# Designing a Minibinder for NADH-Quinone Oxidoreductase Subunit C

How does a small helical protein cover a greasy patch while satisfying the charged side chains and exposed backbone around it? Burying nonpolar surface is favorable, but polar groups that lose their water need new partners. This is the problem posed by a site on NADH-quinone oxidoreductase subunit C from Chloroflexota.

The target sequence, which may be one domain of the protein, is: MLATDDAVVHAERLPEVARYLRDTLGYTYLSNITAVDYIADGVIELVYHFYSLQGGPPLVVKTRVPRDNPSVPSLTPEWPGADLQEREAYDLYGVIFPGHPDLRRVYMWEEFEGFPMRKDFPKQGDKYLASEDEE

The starting binder, with 74 residues and three helices, is: QSFKDLEERLKKLRKKYKKKFLEEDDENGEIGLLLALAYLVYKAFKKFPGNEEEQEKLRKELEEAMDKLEEKMQ

The predicted pose of the binder on its target:
């Protein structure tokens, strides 16, 4: 997988890249993890920002996983600051993080069905339109 | 040898990878990993252009990464 200005890796290799950034390049601080739903491509993309404690702009690492079964190894065991953000991606996009010590929802209650940040998640207006048609 | 030469070499490798391996056999993501690491070293290199010791270290890391990548893409 190749992008012009981005470092994109297979999900299973993400921990190796993160360790390289930390141990070889000195980018020890993982500042955030964000998810993007590329429904047209059938993938969810995760974006990781790593900072050097000496300052400067971040290094950005991305991975793409199938929307059907999105799975990315957890960085939480080695970067505790990843905990909440991995949980957010799970809660809102349905990404699973093998190795996360306690993967559970953050914003939605546990019985909530679905992942509200996915582009095909039903909107409230769609419900009302279907209800009107029943008449 | 120079930063510009390394940049051009990296650009060629990225283009070659896109043409040859975009949707195909990248066994366990090894080629993609090497390309990503080379690109990340390149970005780190651009971040600190004034420190000669750090630049030399990063330049060697970048050259090594690109050498490995070229070997795998044979």

All structures and binding outcomes here are computed, and none comes from an experiment. Each trial alters the parent, meaning the best design so far, and is compared with it.

## 1. Tyr39 to Phe and Lys57 to Asn

On the binder's second helix, Tyr39 lies against target Asp5, Asp6 and Ala7 and hydrogen-bonds to the Asp5 backbone. On its third helix, Lys57 grazes target Thr24. What happens with Tyr39 to Phe and Lys57 to Asn?

The variant underperforms the parent by a wide margin in silico and cannot be placed reliably on the target. Phenylalanine lacks tyrosine's hydroxyl, so a lost hydrogen bond is a plausible cause, though Asn57 may contribute.

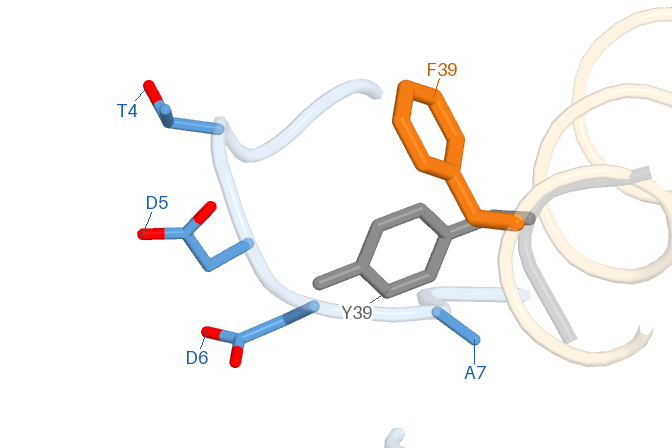
Tyr39 to Phe, overlaid on the parent's pose, with the old side chain gray, the new one orange and target Thr4, Asp5, Asp6 and Ala7 blue. Dashes in these pictures mark polar contacts in a single prediction; some don't hold up in repeat predictions, and the text doesn't count them.

## 2. Lys57 to Phe

Binder Lys57 still has only its glancing contact with target Thr24. How does Lys57 to Phe fare?

It far outperforms the parent in silico and is carried forward. Phe57 rests against Thr24, and binder Phe48 gains contact with target Gly56, although binder Arg14 loses its hydrogen bond to the target's Thr4 backbone. A broad ring probably covers threonine's methyl group better than a flexible, charged chain does.

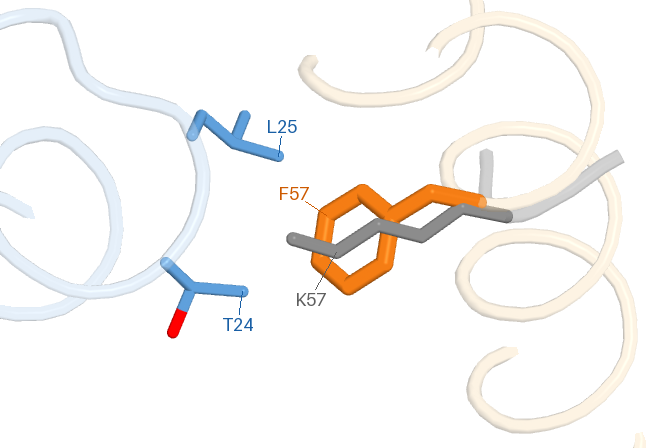
Lys57 to Phe beside target Thr24 and Leu25.

## 3. Glu54 to Lys

Binder Glu54, in the third helix, has no lasting contact with the target. What does the charge reversal Glu54 to Lys do?

In silico, this design underperforms badly. Lys54 brushes target Leu25 and Gln54, and binder Lys47 reaches target Leu59, but binder Phe48 leaves target Gly55 and Gly56. The loss on that glycine loop may outweigh the gains.

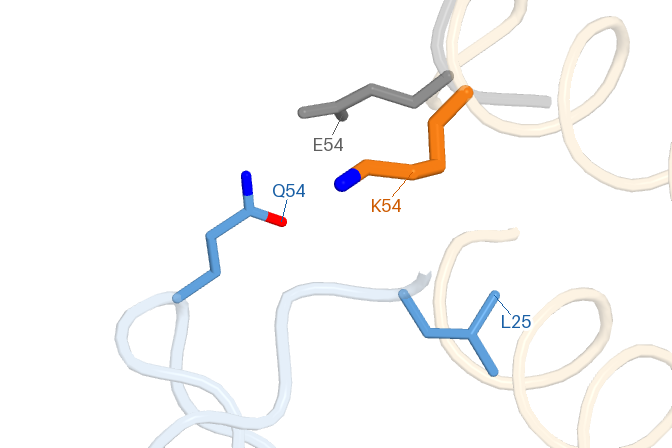
Binder Glu54 to Lys near target Leu25 and Gln54.

## 4. Glu27 to Asp

Binder Glu27 sits in the loop after the first helix, without a regular partner on the target. How does Glu27 to Asp, which keeps the charge but is one carbon shorter, compare?

It heavily underperforms in silico. Asp27 finds no partner either, and binder Leu40 gains contact with target Leu59. The contacts do not explain this result.

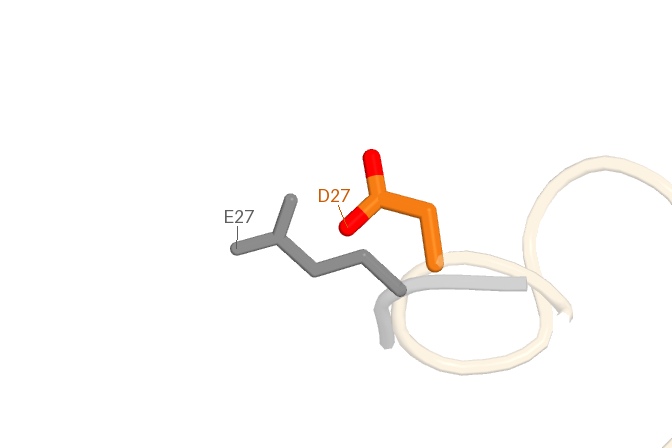
Glu27 to Asp, with no target residue near enough to show.

## 5. Leu37 to Phe, Tyr39 to Asn and Arg59 to Val

Binder Leu37, in the second helix, meets target Val17 and Tyr20. Binder Tyr39 touches target Leu2, Asp5, Asp6 and Ala7 and hydrogen-bonds to Asp5, while Arg59 in the third helix has no steady partner. What follows from Leu37 to Phe, Tyr39 to Asn and Arg59 to Val?

Together they outperform the parent in silico, and all three are kept. Phe37 retains leucine's partners, and Val59 stays off the interface. Asn39 lies against Asp5 and hydrogen-bonds to the target backbone at Thr4 and Asp6. Binder Arg14 and Lys18 gain contact with Thr4, and binder Ala36 with Ala7. The compact amide may let the target loop settle closer, but no single substitution can take the credit.

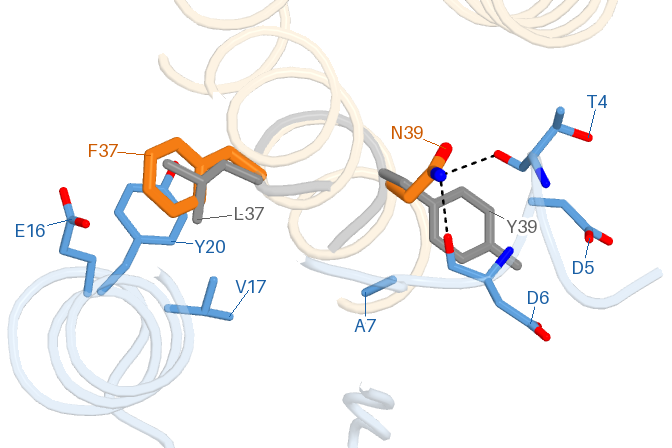
Tyr39 to Asn and Leu37 to Phe, with target residues including Thr4, Asp6, Val17 and Tyr20.

## 6. Arg14 to Gln, Lys43 to Arg and Ala44 to Tyr

Arg14, in the binder's first helix, touches target Thr4 and Asp5. In its second, Lys43 hydrogen-bonds to the Asp5 backbone and forms a salt bridge with target Asp6, while Ala44 skims target Tyr27 and Leu59. What comes of Arg14 to Gln, Lys43 to Arg and Ala44 to Tyr?

The combination greatly underperforms in silico, with no dependable binding geometry. Tyrosine may be too large for alanine's place, though the other substitutions could also disturb contacts with the acidic loop.

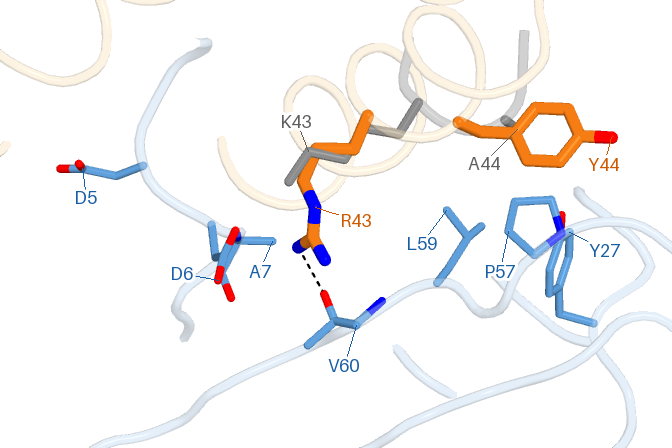
Lys43 to Arg and Ala44 to Tyr, with target residues including Asp5, Asp6, Tyr27 and Leu59.

## 7. Phe37 to His, Leu40 to Phe and Phe48 to Met

Binder Phe37 covers target Val17 and Tyr20, and binder Leu40 nestles among target Ala7, Leu21 and Val61. Phe48, in a binder loop, lies along target Gln54, Gly55 and Gly56. How does the site receive Phe37 to His, Leu40 to Phe and Phe48 to Met?

This variant falls far below the parent in silico, and its placement is uncertain. Added polarity at 37, added bulk at 40 or the missing flat ring at 48 could each spoil the fit.

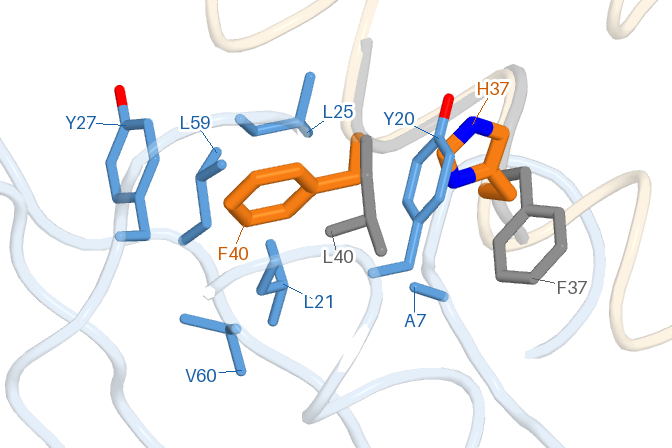
Leu40 to Phe and Phe37 to His, overlaid on the parent's pose near target Ala7, Tyr20 and Leu21.

## 8. Leu58 to Phe

Binder Leu58, in the third helix, just reaches target Leu25. What is the effect of Leu58 to Phe?

The design underperforms sharply in silico. Phe58 still only grazes Leu25, and binder Phe48 loses target Gln54. Perhaps the ring shifts nearby packing without covering more of the target.

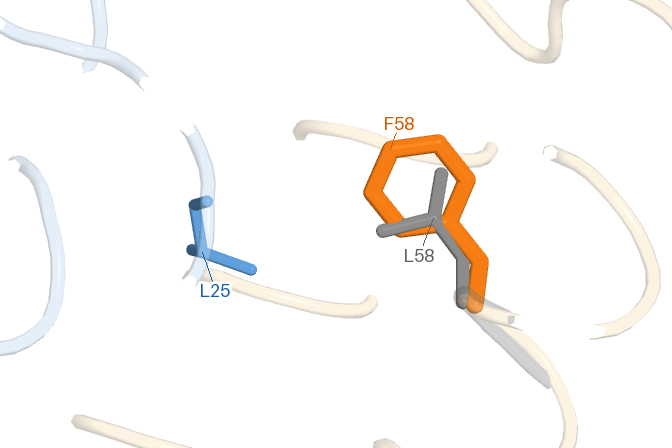
Leu58 to Phe beside target Leu25.

## 9. Ala36 to Ser

Binder Ala36, in the second helix, sits against target Ala7. What happens when Ala36 to Ser adds a hydroxyl?

Serine underperforms alanine by a large margin in silico, leaving no trustworthy model of the complex. The hydroxyl may be buried without a partner, and serine also favors helices less than alanine.

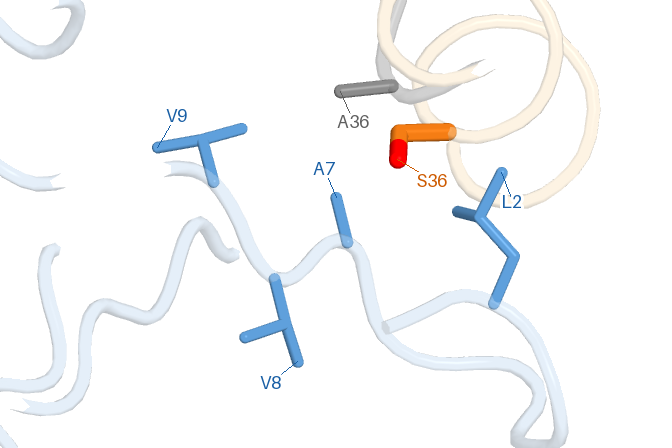
Ala36 to Ser among target Leu2, Ala7, Val8 and Val9.

## 10. Ala36 to Glu

The parent keeps Ala36 against target Ala7. What about Ala36 to Glu, which is longer, charged and comfortable in helices?

It too underperforms severely in silico, without a settled position on the target. Both results suggest that this spot suits a small, nonpolar side chain.

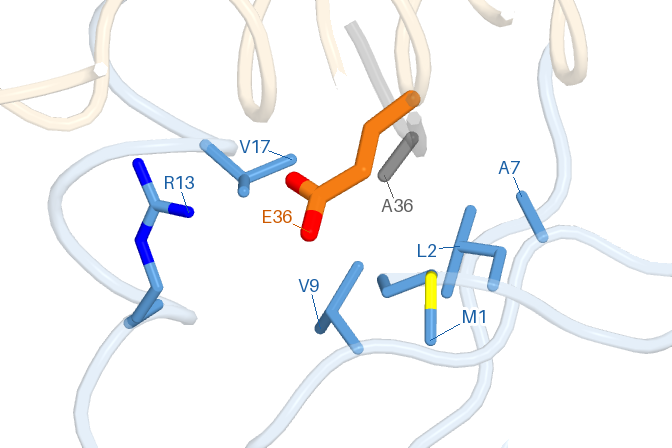
Ala36 to Glu, with target residues including Ala7, Val9, Arg13 and Val17.

## 11. Leu6 to Ala

Binder Leu6, early in the first helix, makes no persistent target contact. Where does Leu6 to Ala leave the design?

It roughly matches the parent in silico and is not carried forward. Ala6 also stays off the interface, so the lost bulk appears to matter little.

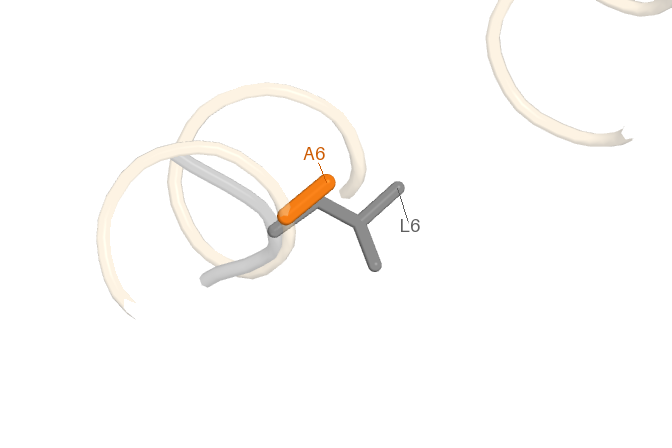
Leu6 to Ala, with no target residue close enough to draw.

## 12. Glu30 to Asp, Gly32 to Gln and Leu33 to Trp

Early in the binder's second helix, Glu30 forms a salt bridge with target Arg13, Gly32 skims target Val8 and Val9, and Leu33 leans on target Arg13 and Glu16. What do Glu30 to Asp, Gly32 to Gln and Leu33 to Trp produce?

They give a design that strongly underperforms in silico and has no reliable docking position. Crowding at 32 or 33 is plausible, as is the shorter reach of Asp30.

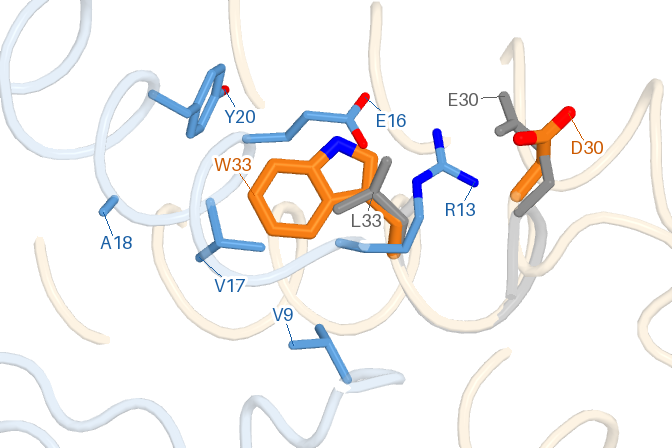
Leu33 to Trp and Glu30 to Asp, overlaid on the parent's pose near target Val9, Arg13, Glu16 and Val17.

## 13. Leu33 to Ala and Lys43 to Leu

Binder Leu33 rests on target Arg13 and Glu16, while binder Lys43 bonds with the target's Asp5 backbone and Asp6 side chain. How do Leu33 to Ala and Lys43 to Leu perform?

In silico the pair underperforms by a long way, and the predicted arrangement is doubtful. Alanine offers less surface and leucine cannot form lysine's polar bonds, so either loss could be responsible.

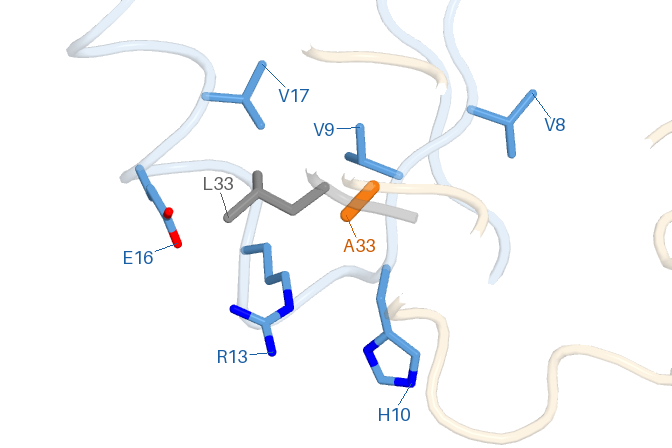
Leu33 to Ala, with target residues including Arg13, Glu16 and Val17.

## 14. Glu24 to Gly and Val41 to Ala

Binder Glu24 is a loop residue with no stable target contact, and Val41, in the second helix, presses on target Tyr20 and Leu25. What results from Glu24 to Gly and Val41 to Ala?

This design outperforms the parent in silico and replaces it. Gly24 has no steady partner, and Ala41 only brushes Tyr20 and Leu25. Binder Phe21 gains target Leu2, while binder Glu30 loses its salt bridge to target Arg13. A smaller side chain or a more flexible loop may let the binder reseat itself, but their effects cannot be separated.

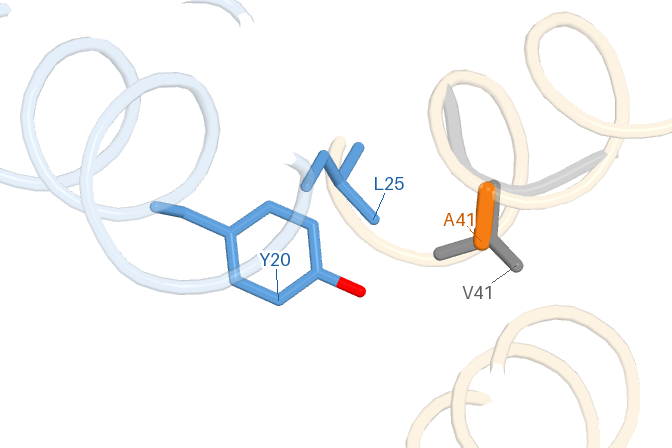
Val41 to Ala beside target Tyr20 and Leu25.

## 15. Asn28 to Tyr, Phe37 to Trp and Leu40 to Trp

The backbone of binder loop residue Asn28 hydrogen-bonds to target Arg13. Binder Phe37 meets target Val17 and Tyr20, and binder Leu40 meets target Ala7, Leu21 and Val61. How do Asn28 to Tyr, Phe37 to Trp and Leu40 to Trp compare?

They underperform greatly in silico, and no convincing complex emerges. Tryptophans on neighboring helical turns may overfill the nonpolar patch, though Tyr28 could also upset its loop.

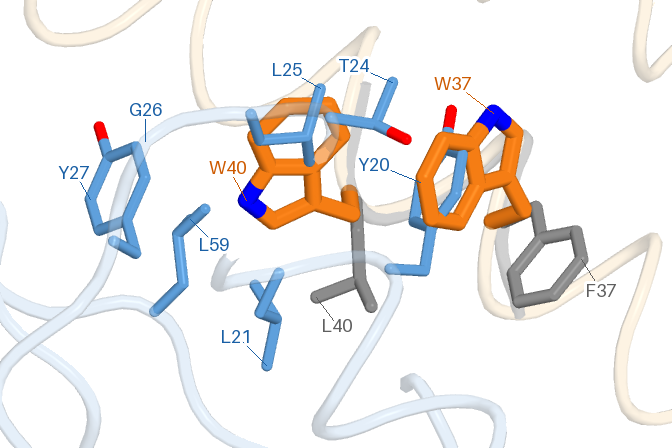
Leu40 to Trp and Phe37 to Trp, overlaid on the parent's pose near target Tyr20, Leu21 and Leu25.

## 16. Tyr17 to Val and Asn39 to His

Binder Tyr17, in the first helix, touches target Leu2. Binder Asn39 contacts target Asp5 and bonds to the backbone on either side of it. What changes with Tyr17 to Val and Asn39 to His?

The parent far outperforms this variant in silico. Val17 loses contact, while His39 touches target Leu2 and Ala7 and bonds to the Asp5 backbone instead. Binder Leu10 and Tyr42 reach Leu2 and binder Glu30 regains its salt bridge, but binder Arg14 and Lys18 leave target Thr4, and binder Phe21 leaves Leu2. Either substitution may unseat the first helix.

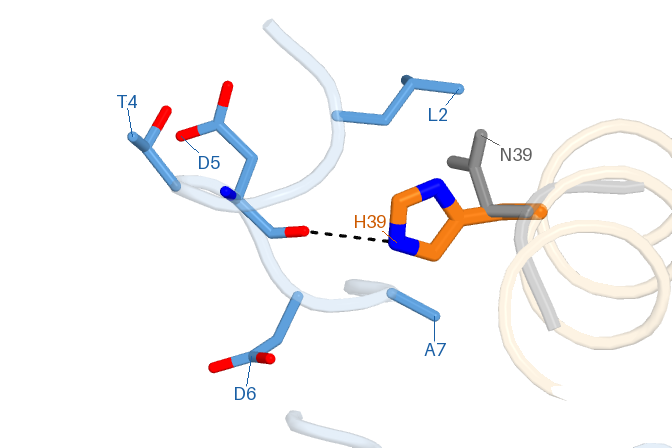
Asn39 to His among target Leu2, Thr4, Asp5, Asp6 and Ala7.

## 17. Leu33 to Lys and Phe48 to Pro

Binder Leu33 now contacts target Arg13, Glu16 and Val17, and binder Phe48 covers target Gln54 through Gly56. What follows from Leu33 to Lys and Phe48 to Pro?

The variant underperforms heavily in silico, with its position unresolved. Lysine may be repelled by Arg13, while proline removes the aromatic face and constrains the loop; either could account for the drop.

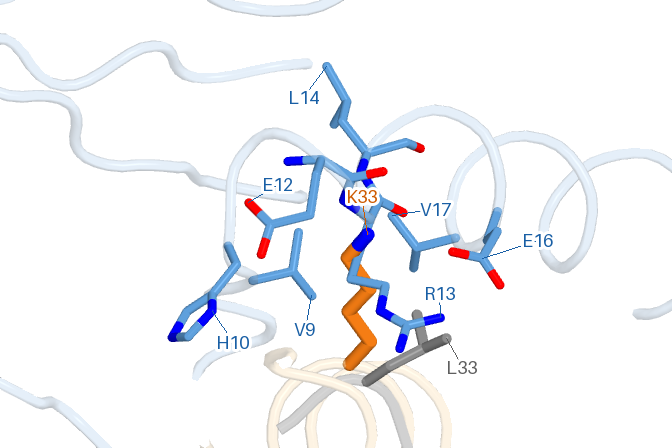
Leu33 to Lys, overlaid on the parent's pose near target Arg13, Glu16 and Val17.

## 18. Gly29 to Ser, Leu35 to Phe and Lys43 to Leu

Binder loop residue Gly29 grazes target His10 and Arg13, and Leu35 in the second helix grazes target Thr4. Binder Lys43 bonds with target Asp5 and Asp6. How do Gly29 to Ser, Leu35 to Phe and Lys43 to Leu fare?

In silico, they underperform by a wide margin. Ser29 hydrogen-bonds to Arg13, Phe35 has no regular partner, and Leu43 touches Asp5 without lysine's polar bonds. Binder Lys18, Phe21 and Leu33 lose target Thr4, Leu2 and Val17, respectively. Removing the positive charge beside the acidic loop is a likely cost, though Lys43 to Leu is never tested alone.

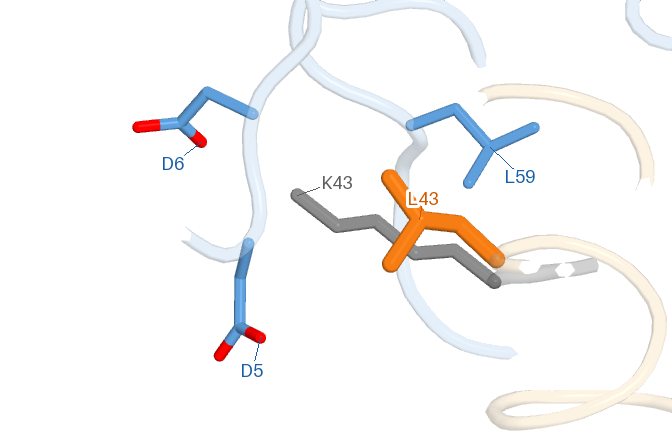
Lys43 to Leu near target Asp5, Asp6 and Leu59.

## What this target asks of a binder

The best design comes from trial 14. It far outperforms the start in silico, has a confidently predicted interface, and carries Glu24 to Gly, Leu37 to Phe, Tyr39 to Asn, Val41 to Ala, Lys57 to Phe and Arg59 to Val.

Its sequence is: QSFKDLEERLKKLRKKYKKKFLEGDDENGEIGLLLAFANLAYKAFKKFPGNEEEQEFLVKELEEAMDKLEEKMQ

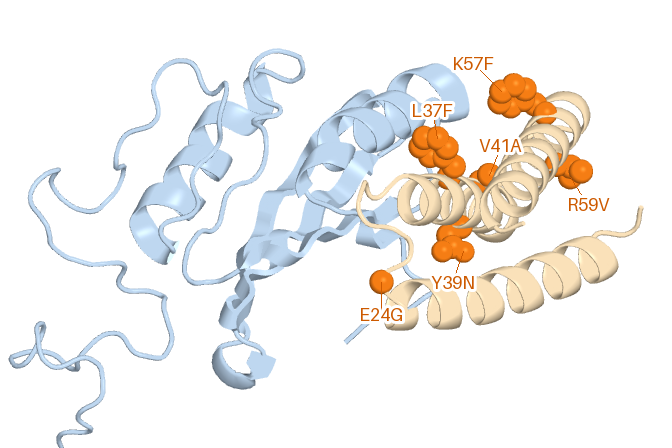
The final complex, with the target pale blue, the binder pale orange and side chains that differ from the start as orange spheres.

The predictions favor a second helix with a carefully sized nonpolar face: Leu33 against target Arg13, Glu16 and Val17, a small Ala36 against target Ala7, Phe37 over target Val17 and Tyr20, and Leu40 among target Ala7, Leu21 and Val61. At the target's acidic loop they favor polar partners, with binder Asn39 bonding to the backbone and binder Lys43 pairing with target Asp6.

Around the edge, the models favor rings: binder Tyr17 and Phe21 on target Leu2, binder Phe48 along the glycine loop, and binder Phe57 on target Thr24. Of these interface choices, only Phe57 and Ala36 are tested by single substitutions.

The predictions disfavor polar residues at binder position 36 and, less certainly, extra bulk at 33, 40 or 44, tryptophan at 37, and replacing Lys43 or Phe48. They also disfavor binder Asp27, Lys54 and Phe58, so a position with little target contact is not necessarily free to change.